# Mutating an antibody Fv against a helix-turn-helix domain protein

The target is a helix-turn-helix domain protein from Acidobacteriaceae: MNLSSVGIPSNTNGQDASVNQSYSLPRDISSRFGRRLRELRQSRNLTQLAMAEQFGIDRSFISDVECGRKSISLPTLEVMALGFKLSLSDILRGI

The starting Fv is: VH: EVQLVESGGGLVQPGGSLRLSCAASGFTNTLGRMHWVRQAPGKGLEWVAAINHQMGMTYYADSVKGRFTISADTSKNTAYLQMNSLRAEDTAVYYCSRPVGKKKLRVWGQGTLVTVSS VL: DIQMTQSPSSLSASVGDRVTITCRASQDIYYGLAWYQQKPGKAPKLLIYSANKLESGVPSRFSGSRSGTDFTLTISSLQPEDFATYYCQQRDKSPYTFGQGTKVEIK

The two are predicted to dock like this:
Amino acid sequence: MNLSSVGIPSNTNGQDASVNQSYSLPRDISSRFGRRLRELRQSRNLTQLAMAEQFGIDRSFISDVECGRKSISLPTLEVMALGFKLSLSDILRGI
Amino acid sequence: EVQLVESGGGLVQPGGSLRLSCAASGFTNTLGRMHWVRQAPGKGLEWVAAINHQMGMTYYADSVKGRFTISADTSKNTAYLQMNSLRAEDTAVYYCSRPVGKKKLRVWGQGTLVTVSS
Amino acid sequence: DIQMTQSPSSLSASVGDRVTITCRASQDIYYGLAWYQQKPGKAPKLLIYSANKLESGVPSRFSGSRSGTDFTLTISSLQPEDFATYYCQQRDKSPYTFGQGTKVEIK
């Protein structure tokens, strides 16, 4: 589970946000999924374009998702899970 | 052996309709987009439409939006292009194409001719 | 929409010649460029994908390269079976537009 997340100025909670103030863990879900997606793709030695062709998704969309600029729908998530041969719970692991 | 076979082309009057089929066989992968690409006689290639059935997403060139509808029947491994309000400039050979897998990235059918004339 | 400007529209060459064909994209498409060969009466055949990777079964005399938004298909030593029309296509973002084509003819 990601932890140490904080968000809006007041956000989460007066938690000890200073503990991990390096930028190693993005706080919002889109950025966290984007990082997970990039790691999954890279671990399989896929370029964004190769993934795009195999999964039927625009390369530009993959880039936007990986950078946290766009969110994904459940049907898109399912296509990604199928393409990586993962369950839906596995593709979301650690988010 | 992977194969795509287009059918449904023919001669039709302006304003008429046709439905093209692209039947796929020998594929083991259901992911990716099925594309339609056309080529008018003596002209270059023009991308027309695509479908990602798994995501429920369809995509169209501006030249055909509102007149053409792409669909798929996964139980028959077939994609369709419903063409309405046909015009003379829609005259072309229509090809379907899709990704295959590791050995060959993309395969094309041999095309089906649509002629729109009075 | 991304426009693909292909040049030249035609060229004449002899067997054994080195041939180059270029495409320019109207915006950055990264490596999202494919090259196709088409012979009269036949479907297009994929030669190069991802700008510089050879499709299975394509002879090594074909190669592709990218410099920014400029892309080049090179045939290092033209063979009789290479006389055909060549198309680039961007595959970065729908609609997946093609270049106008380059006809390679016997000199």
């Amino acid at each position: 589970m990601n932890l140490s997340s904080v968000g809006i100025p007041s956000n989460t909670n007066g938690q000890d946000a200073s503990v991990n103030q390096s930028y190693s863990l993005p706080r919002d879900i889109s950025s966290r999924f984007g990082r997970r997606l990039r790691e999954l793709r890279q671990s399989r030695n896929l370029t964004q374009l190769a993934m795009a062709e195999q999964f039927g998704i625009d390369r530009s969309f993959i880039s936007d998702v990986e950078c946290g600029r766009k969110s994904i729908s459940l049907p898109t998530l399912e296509v990604m899970a199928l393409g990586f041969k993962l369950s839906l719970s596995d593709i979301l692991r650690g988010i | 052996e992977v194969q795509l076979v287009e059918s449904g082309g023919g001669l039709v009057q302006p304003g008429g309709s046709l439905r093209l089929s692209c039947a796929a066989s020998g594929f083991t992968n259901t992911l990716g987009r099925m594309h339609w690409v056309r080529q008018a006689p003596g002209k270059g290639l023009e991308w027309v439409a695509a479908i990602n059935h798994q995501m429920g997403m369809t995509y169209y060139a501006d030249s055909v939006k509102g007149r053409f509808t792409i669909s798929a029947d996964t139980s028959k491994n077939t994609a369709y292009l419903q063409m309405n309000s046909l015009r003379a400039e829609d005259t072309a050979v229509y090809y379907c194409s899709r990704p295959v897998g590791k050995k060959k990235l993309r395969v094309w059918g041999q095309g089906t001719l649509v002629t729109v004339s009075s | 929409d991304i426009q693909m400007t292909q040049s030249p529209s035609s060229l004449s060459a002899s067997v054994g010649d080195r041939v180059t064909i270029t495409c320019r994209a109207s915006q950055d498409i990264y490596y999202g460029l494919a090259w196709y060969q088409q012979k009269p009466g036949k479907a297009p055949k994929l030669l190069i994908y991802s700008a510089n990777k050879l499709e299975s079964g394509v002879p090594s005399r074909f190669s592709g390269s990218r410099s920014g938004t400029d892309f080049t298909l090179t045939i290092s030593s033209l063979q009789p079976e290479d006389f055909a029309t060549y198309y680039c296509q961007q595959r970065d973002k729908s609609p997946y537009t093609f270049g106008q084509g380059t006809k390679v003819e016997i000199k």

Every structure and binding outcome here is a computational prediction, and none comes from an experiment.

Design 1. L:Y30Q+L:K93Y is predicted to impair binding. (H: and L: mark the heavy and light chains, each numbered sequentially, and target residues have no prefix.) Glutamine at L:30 rests against R59 as tyrosine did. L:K93 brushes D58 and S60, while its replacement brushes only S60. Next door, the backbone of L:S94 loses its hydrogen bond to D58, which may explain the decline, though either mutation could be responsible. The starting Fv remains the running best.

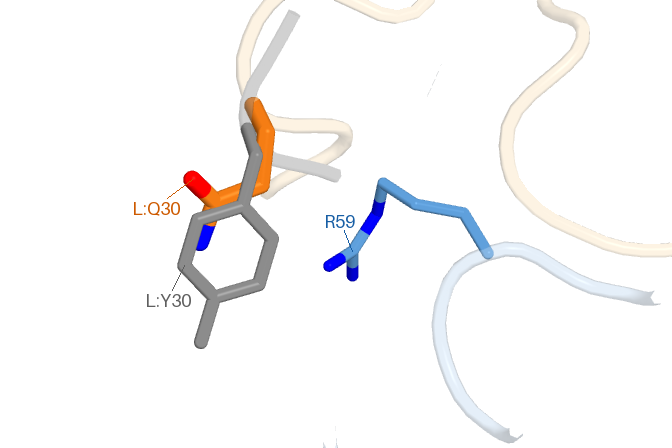
L:Y30Q beside R59, with the old side chain in gray, the new one in orange and the target in blue. Each close-up shows one of several predicted models, with close polar atoms joined by dashes; the discussion ignores those that don't recur across predictions.

Design 2. With H:R33Q, the modelled interaction gets weaker. This arginine in CDR-H1 hydrogen bonds to the backbone of G56, lies against G56 and I57, and forms a salt bridge with D58. Glutamine keeps the G56 contacts but, being shorter and neutral, loses the others. The contacts of H:L31 with L82 and H:G32 with Q54 also disappear. The position seems to need both reach and positive charge, and the arginine stays.

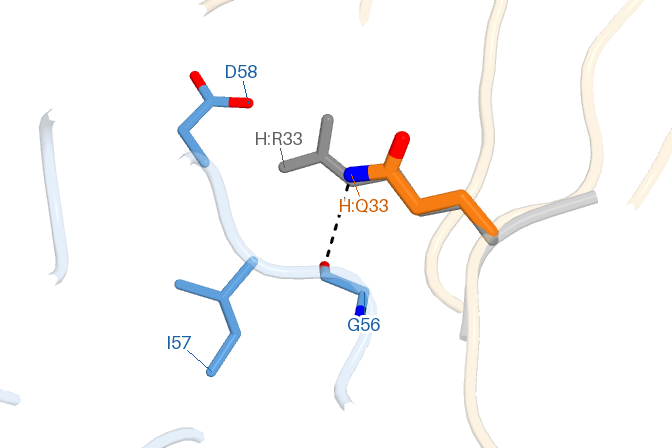
H:R33Q with target residues G56, I57 and D58.

Design 3. H:G32Y+H:P99L is predicted to stabilize the complex, and it becomes the running best. Tyrosine gives up the glycine's backbone hydrogen bond with Q54 and only grazes L82. In CDR-H3, leucine makes no steady contact where proline brushed E53. The pose shifts, costing H:L31 and H:R33 some packing, but CDR-L3 gains: L:D92 adds a hydrogen bond to S60, L:S94 adds one to D58, and L:Y96 settles against D58. The benefit probably comes from this reseating, which cannot be assigned to either mutation alone.

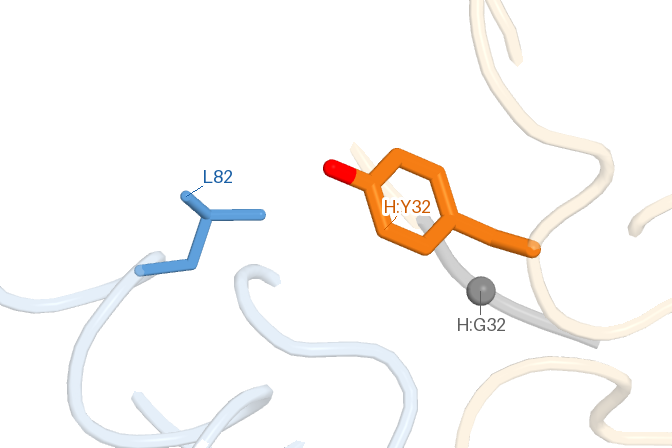
H:G32Y near L82, with the old binder laid onto the new pose.

Design 4. The predicted effect of H:G101D+L:S50Y is strongly negative, so the pair is dropped. Both positions hydrogen bond to E53 before and after, and the tyrosine adds packing against L49. However, the pose moves, H:M55 leaves T76, and L:K93 leaves S60 to sit near the like-charged K70. Placing an aspartate beside the acidic E53 may be costly, as may fitting a large ring where serine was.

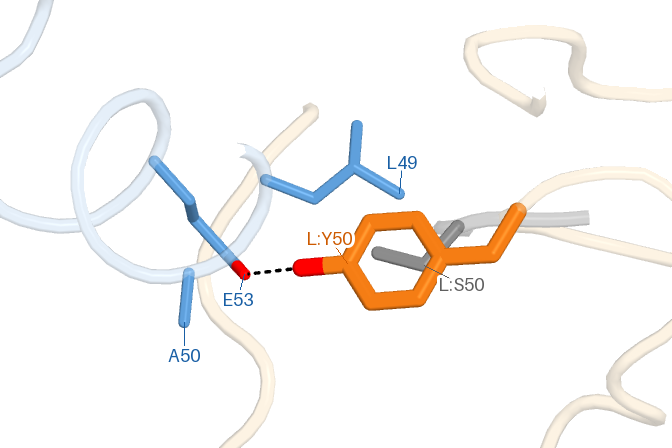
L:S50Y with target residues L49, A50 and E53.

Design 5. L:R91M+L:D92S is predicted to impair binding severely and is discarded. In the running best, L:R91 lightly touches E53, while L:D92 forms a salt bridge with R59 and backbone hydrogen bonds with R59 and S60. The mutant cannot be placed on the target with confidence, so its contacts are unknown. Removing two charges that complement the target is a plausible cause, although their separate contributions are unresolved.

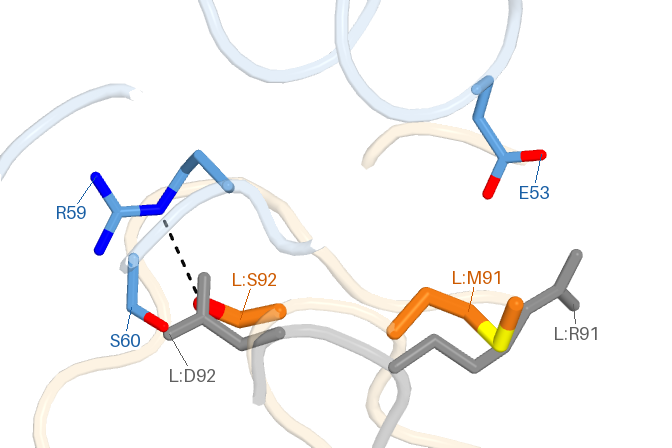
L:R91M and L:D92S with target residues E53, R59 and S60.

Design 6. H:M57Q+L:G32A makes the modelled interaction stronger, giving a new running best. In CDR-H2, methionine has no steady target contact, and glutamine just reaches T76. In CDR-L1, alanine brushes L49 much as glycine did. These small differences do little to explain the gain. Alanine may steady its loop, and glutamine may suit a polar edge, but neither is tested alone.

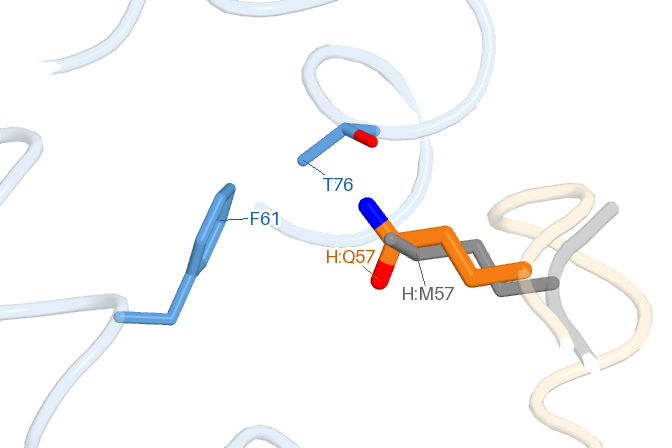
H:M57Q with target residues F61 and T76.

Design 7. L:Y30D leaves predicted binding essentially unchanged. Aspartate lies against R59 just as tyrosine did, and despite their opposite charges, no salt bridge appears. The aromatic ring therefore seems dispensable here, while an acid offers no clear advantage by itself. The running best is still design 6.

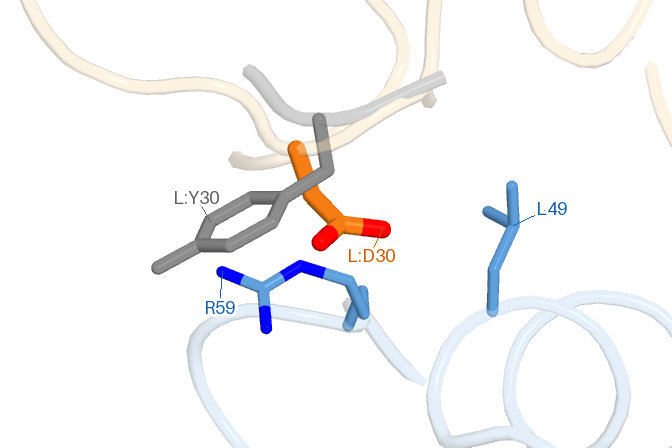
L:Y30D with target residues L49 and R59.

Design 8. H:M34Q+L:Y30D is predicted to improve binding, and both mutations join the running best. L:D30 again rests on R59, and neither methionine nor glutamine at H:34 makes a steady target contact. Elsewhere, H:R33 regains its packing on I57, H:N52 gains a hydrogen bond to the F55 backbone, and L:A32 closes against L49, while L:S50 lets go of E53. Since L:Y30D alone was neutral, H:M34Q appears to matter, by itself or with the aspartate, perhaps by adjusting how the neighbouring H:R33 sits.

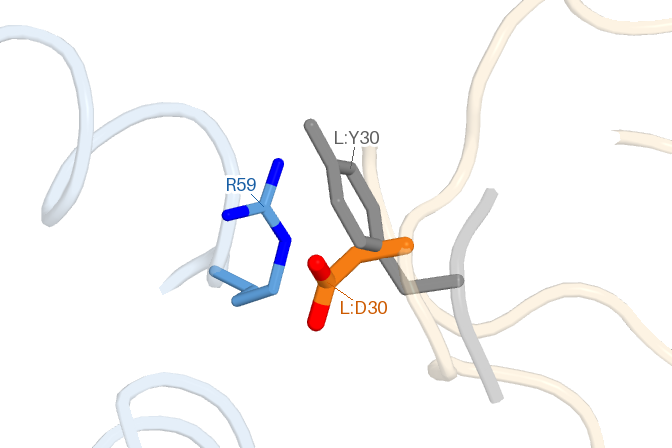
L:Y30D beside target residue R59.

Design 9. H:L31H+H:Q54I is predicted to destabilize the complex and is not kept. H:L31 nestles against the hydrophobic F55 and L82, whereas histidine only skims them and their surroundings. Isoleucine at H:54 grazes V79 and L82 as glutamine did, but misses P75. L:D92 also loses a hydrogen bond to S60. A polar ring may suit this greasy patch less well than leucine, though the second mutation could share the blame.

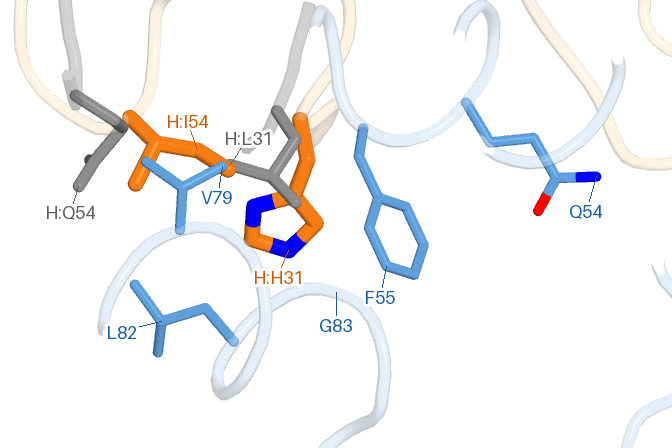
H:L31H and H:Q54I with target residues Q54, F55, V79, L82 and G83.

Design 10. With L:S94L+L:Y96I, the modelled interaction gets much weaker. Both original CDR-L3 side chains donate hydrogen bonds to D58. Leucine retains only the bond made by the backbone, and isoleucine has no steady contact. H:N52 and L:D92 each lose a hydrogen bond too, and new packing elsewhere does not compensate. The D58 carboxylate probably needs polar partners that these hydrocarbon side chains cannot supply. Design 8 remains the running best.

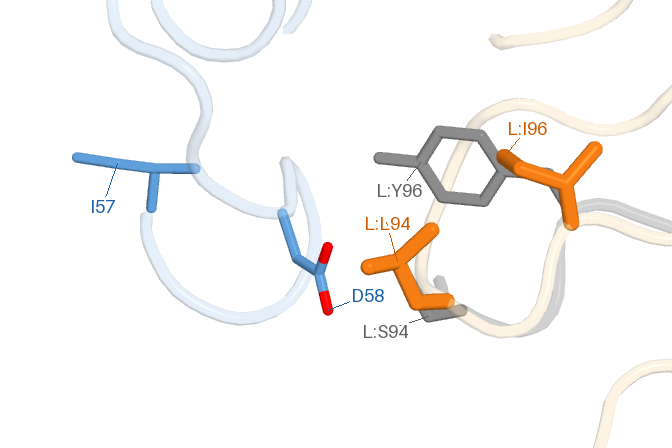
L:S94L and L:Y96I with target residues I57 and D58.

Design 11. For H:R106F, the predicted effect is positive, and this design takes over as the running best. The CDR-H3 arginine forms a salt bridge with E53, and phenylalanine instead packs against that residue. E53 still has a positive partner in L:R91. One reading is that a second arginine adds little, while a ring can cover the nonpolar stem of the glutamate. A salt bridge is not always the best use of a position.

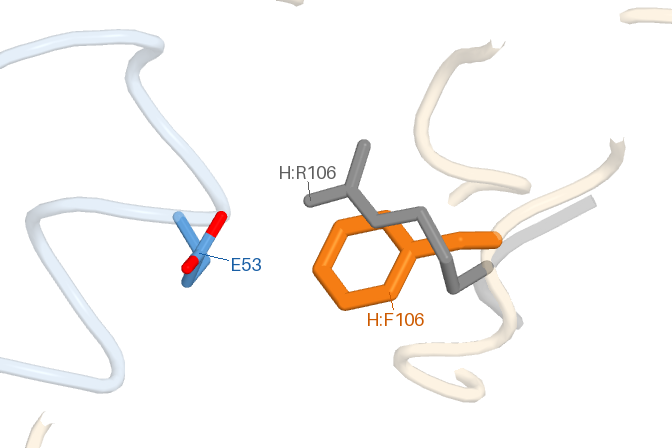
H:R106F beside target residue E53.

Design 12. L:Y96N is predicted to impair binding, so the tyrosine is retained. Asparagine is polar but apparently too short to reproduce the hydrogen bond to D58, and it makes no steady target contact. E53 also loses both its packing with H:F106 and its salt bridge with L:R91. This single mutation suggests that L:Y96 helps position its neighbours as well as holding D58.

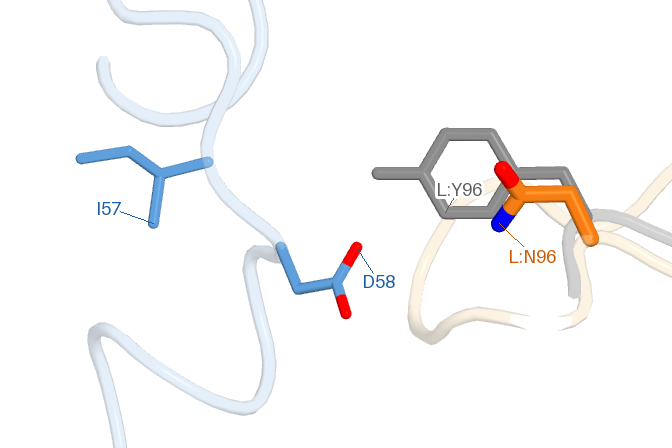
L:Y96N with target residues I57 and D58.

Design 13. H:L99D+H:F106W is predicted to destabilize the complex greatly and is set aside. H:L99 brushes E53 and Q54, and H:F106 lies against E53, but neither replacement keeps a steady contact. L:S50 recovers its hydrogen bond to E53, yet the L:R91 salt bridge goes, along with the H:N52 bond to F55 and the L:A32 contact with L49. The aspartate may repel E53, or tryptophan may be too bulky for the space.

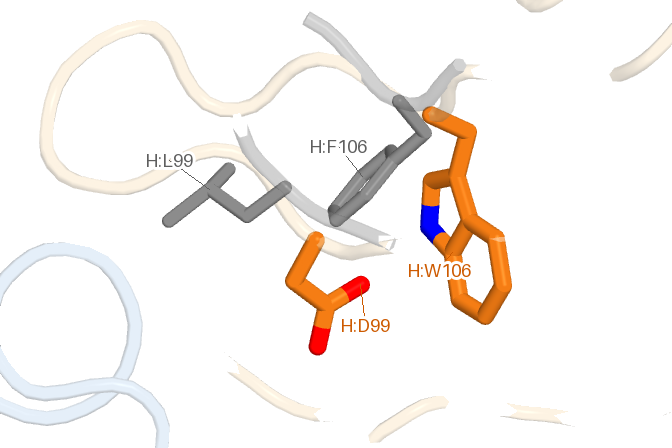
H:L99D and H:F106W, with the old binder laid onto the new pose and no target residue near enough to draw.

Design 14. H:F106D has a large negative predicted effect, and the running best stands. Aspartate loses the ring's contact with E53, and L:R91 again loses its salt bridge. L:S50 picks up E53, but H:R33 slips off G56 and H:N52 releases F55. With only one mutation involved, the likely explanation is simpler: a short acid removes packing and puts negative charge near a glutamate.

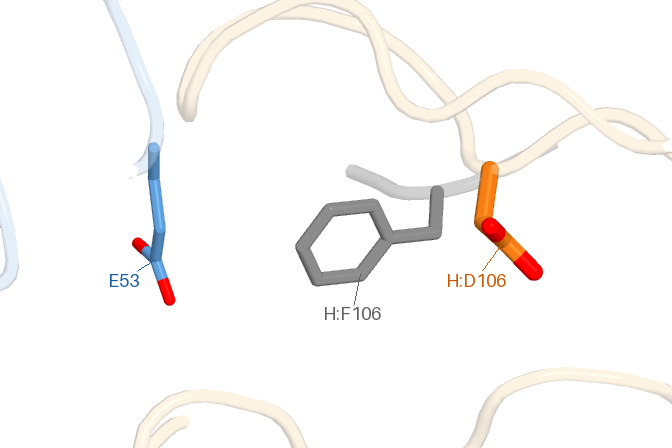
H:F106D with target residue E53.

Design 15. The modelled interaction becomes far weaker with H:Y59I+L:Y96R, which is not carried forward. Isoleucine loses the light touch that H:Y59 has with D58. Arginine at L:96 might seem a natural partner for D58, but it forms a salt bridge with E53 instead, abandoning the tyrosine's hydrogen bond. H:L99 gains packing on E53, while H:M55 comes away from I57. Extra contacts with E53 apparently do not repay what is lost around D58.

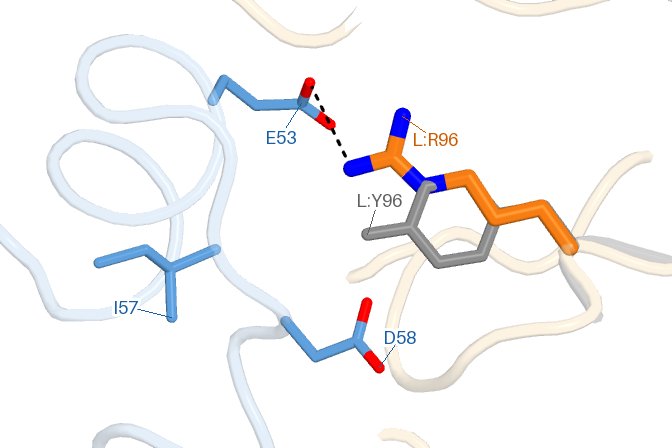
L:Y96R with target residues E53, I57 and D58.

Design 16. L:S94Y+L:Y96H is predicted to impair binding sharply, leaving the running best unchanged. Histidine preserves a hydrogen bond to D58. Tyrosine at L:94 keeps the backbone bond but exchanges serine's side-chain bond for packing. The pose shifts, and H:L31 loses its hold on F55, V79 and L82. A bulky residue at L:94 or a shorter donor at L:96 may tilt the Fv enough to open the heavy chain's side of the interface.

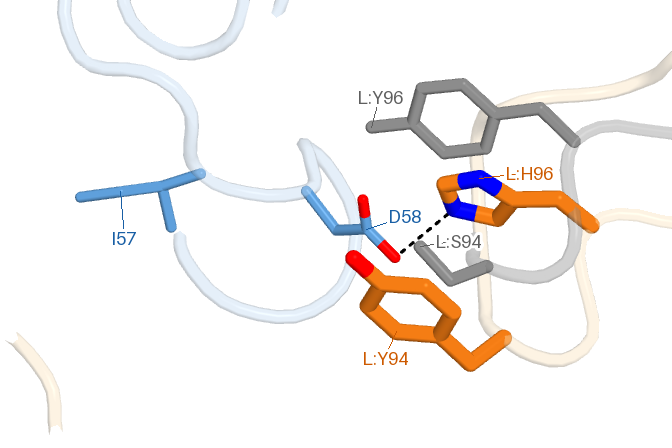
L:S94Y and L:Y96H with target residues I57 and D58.

The overall best is design 11, which carries H:G32Y+H:M34Q+H:M57Q+H:P99L+H:R106F+L:Y30D+L:G32A. It has a confidently modelled interface and is predicted to bind far better than the starting Fv.

Its sequence is: VH: EVQLVESGGGLVQPGGSLRLSCAASGFTNTLYRQHWVRQAPGKGLEWVAAINHQMGQTYYADSVKGRFTISADTSKNTAYLQMNSLRAEDTAVYYCSRLVGKKKLFVWGQGTLVTVSS VL: DIQMTQSPSSLSASVGDRVTITCRASQDIDYALAWYQQKPGKAPKLLIYSANKLESGVPSRFSGSRSGTDFTLTISSLQPEDFATYYCQQRDKSPYTFGQGTKVEIK

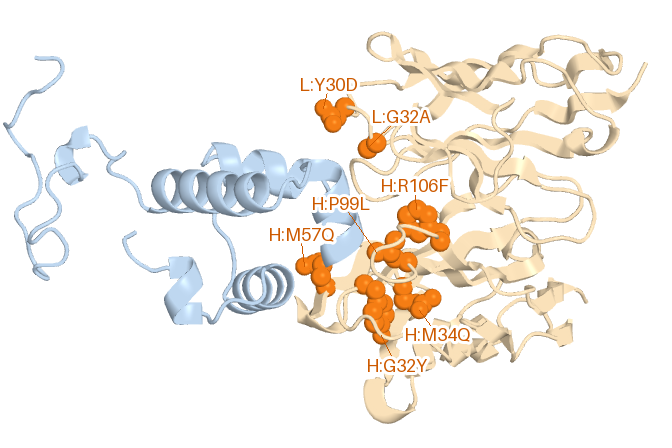
The whole final complex, with the target in pale blue, the binder in pale orange and the side chains that differ from the start as orange spheres.

The predictions favor a binder that surrounds the target's G56–I57–D58 loop with well-placed polar groups. That means a long, positive arginine at H:33, a small hydroxyl at L:94 and tyrosine at L:96, all meeting D58, with H:N52 bonding to the backbone of F55 and G56. Alongside, the acidic L:D92 pairs with R59 and holds S60.

On the hydrophobic surface, the favored design has aliphatic side chains: H:L31 against F55, V79 and L82, H:M55 against I57, T76 and V79, and the small L:A32 against L49. E53 is best served by a charge from L:R91 and a phenylalanine ring at H:106. L:30 accepts either tyrosine or aspartate, and positions with little direct contact can still matter, probably by shaping the loops.

The predictions argue against new acids near E53, against removing the charges at L:91 and L:92 together, and against replacing the side chains that hydrogen bond to D58 or pair with its charge, even when the replacement offers a new contact elsewhere.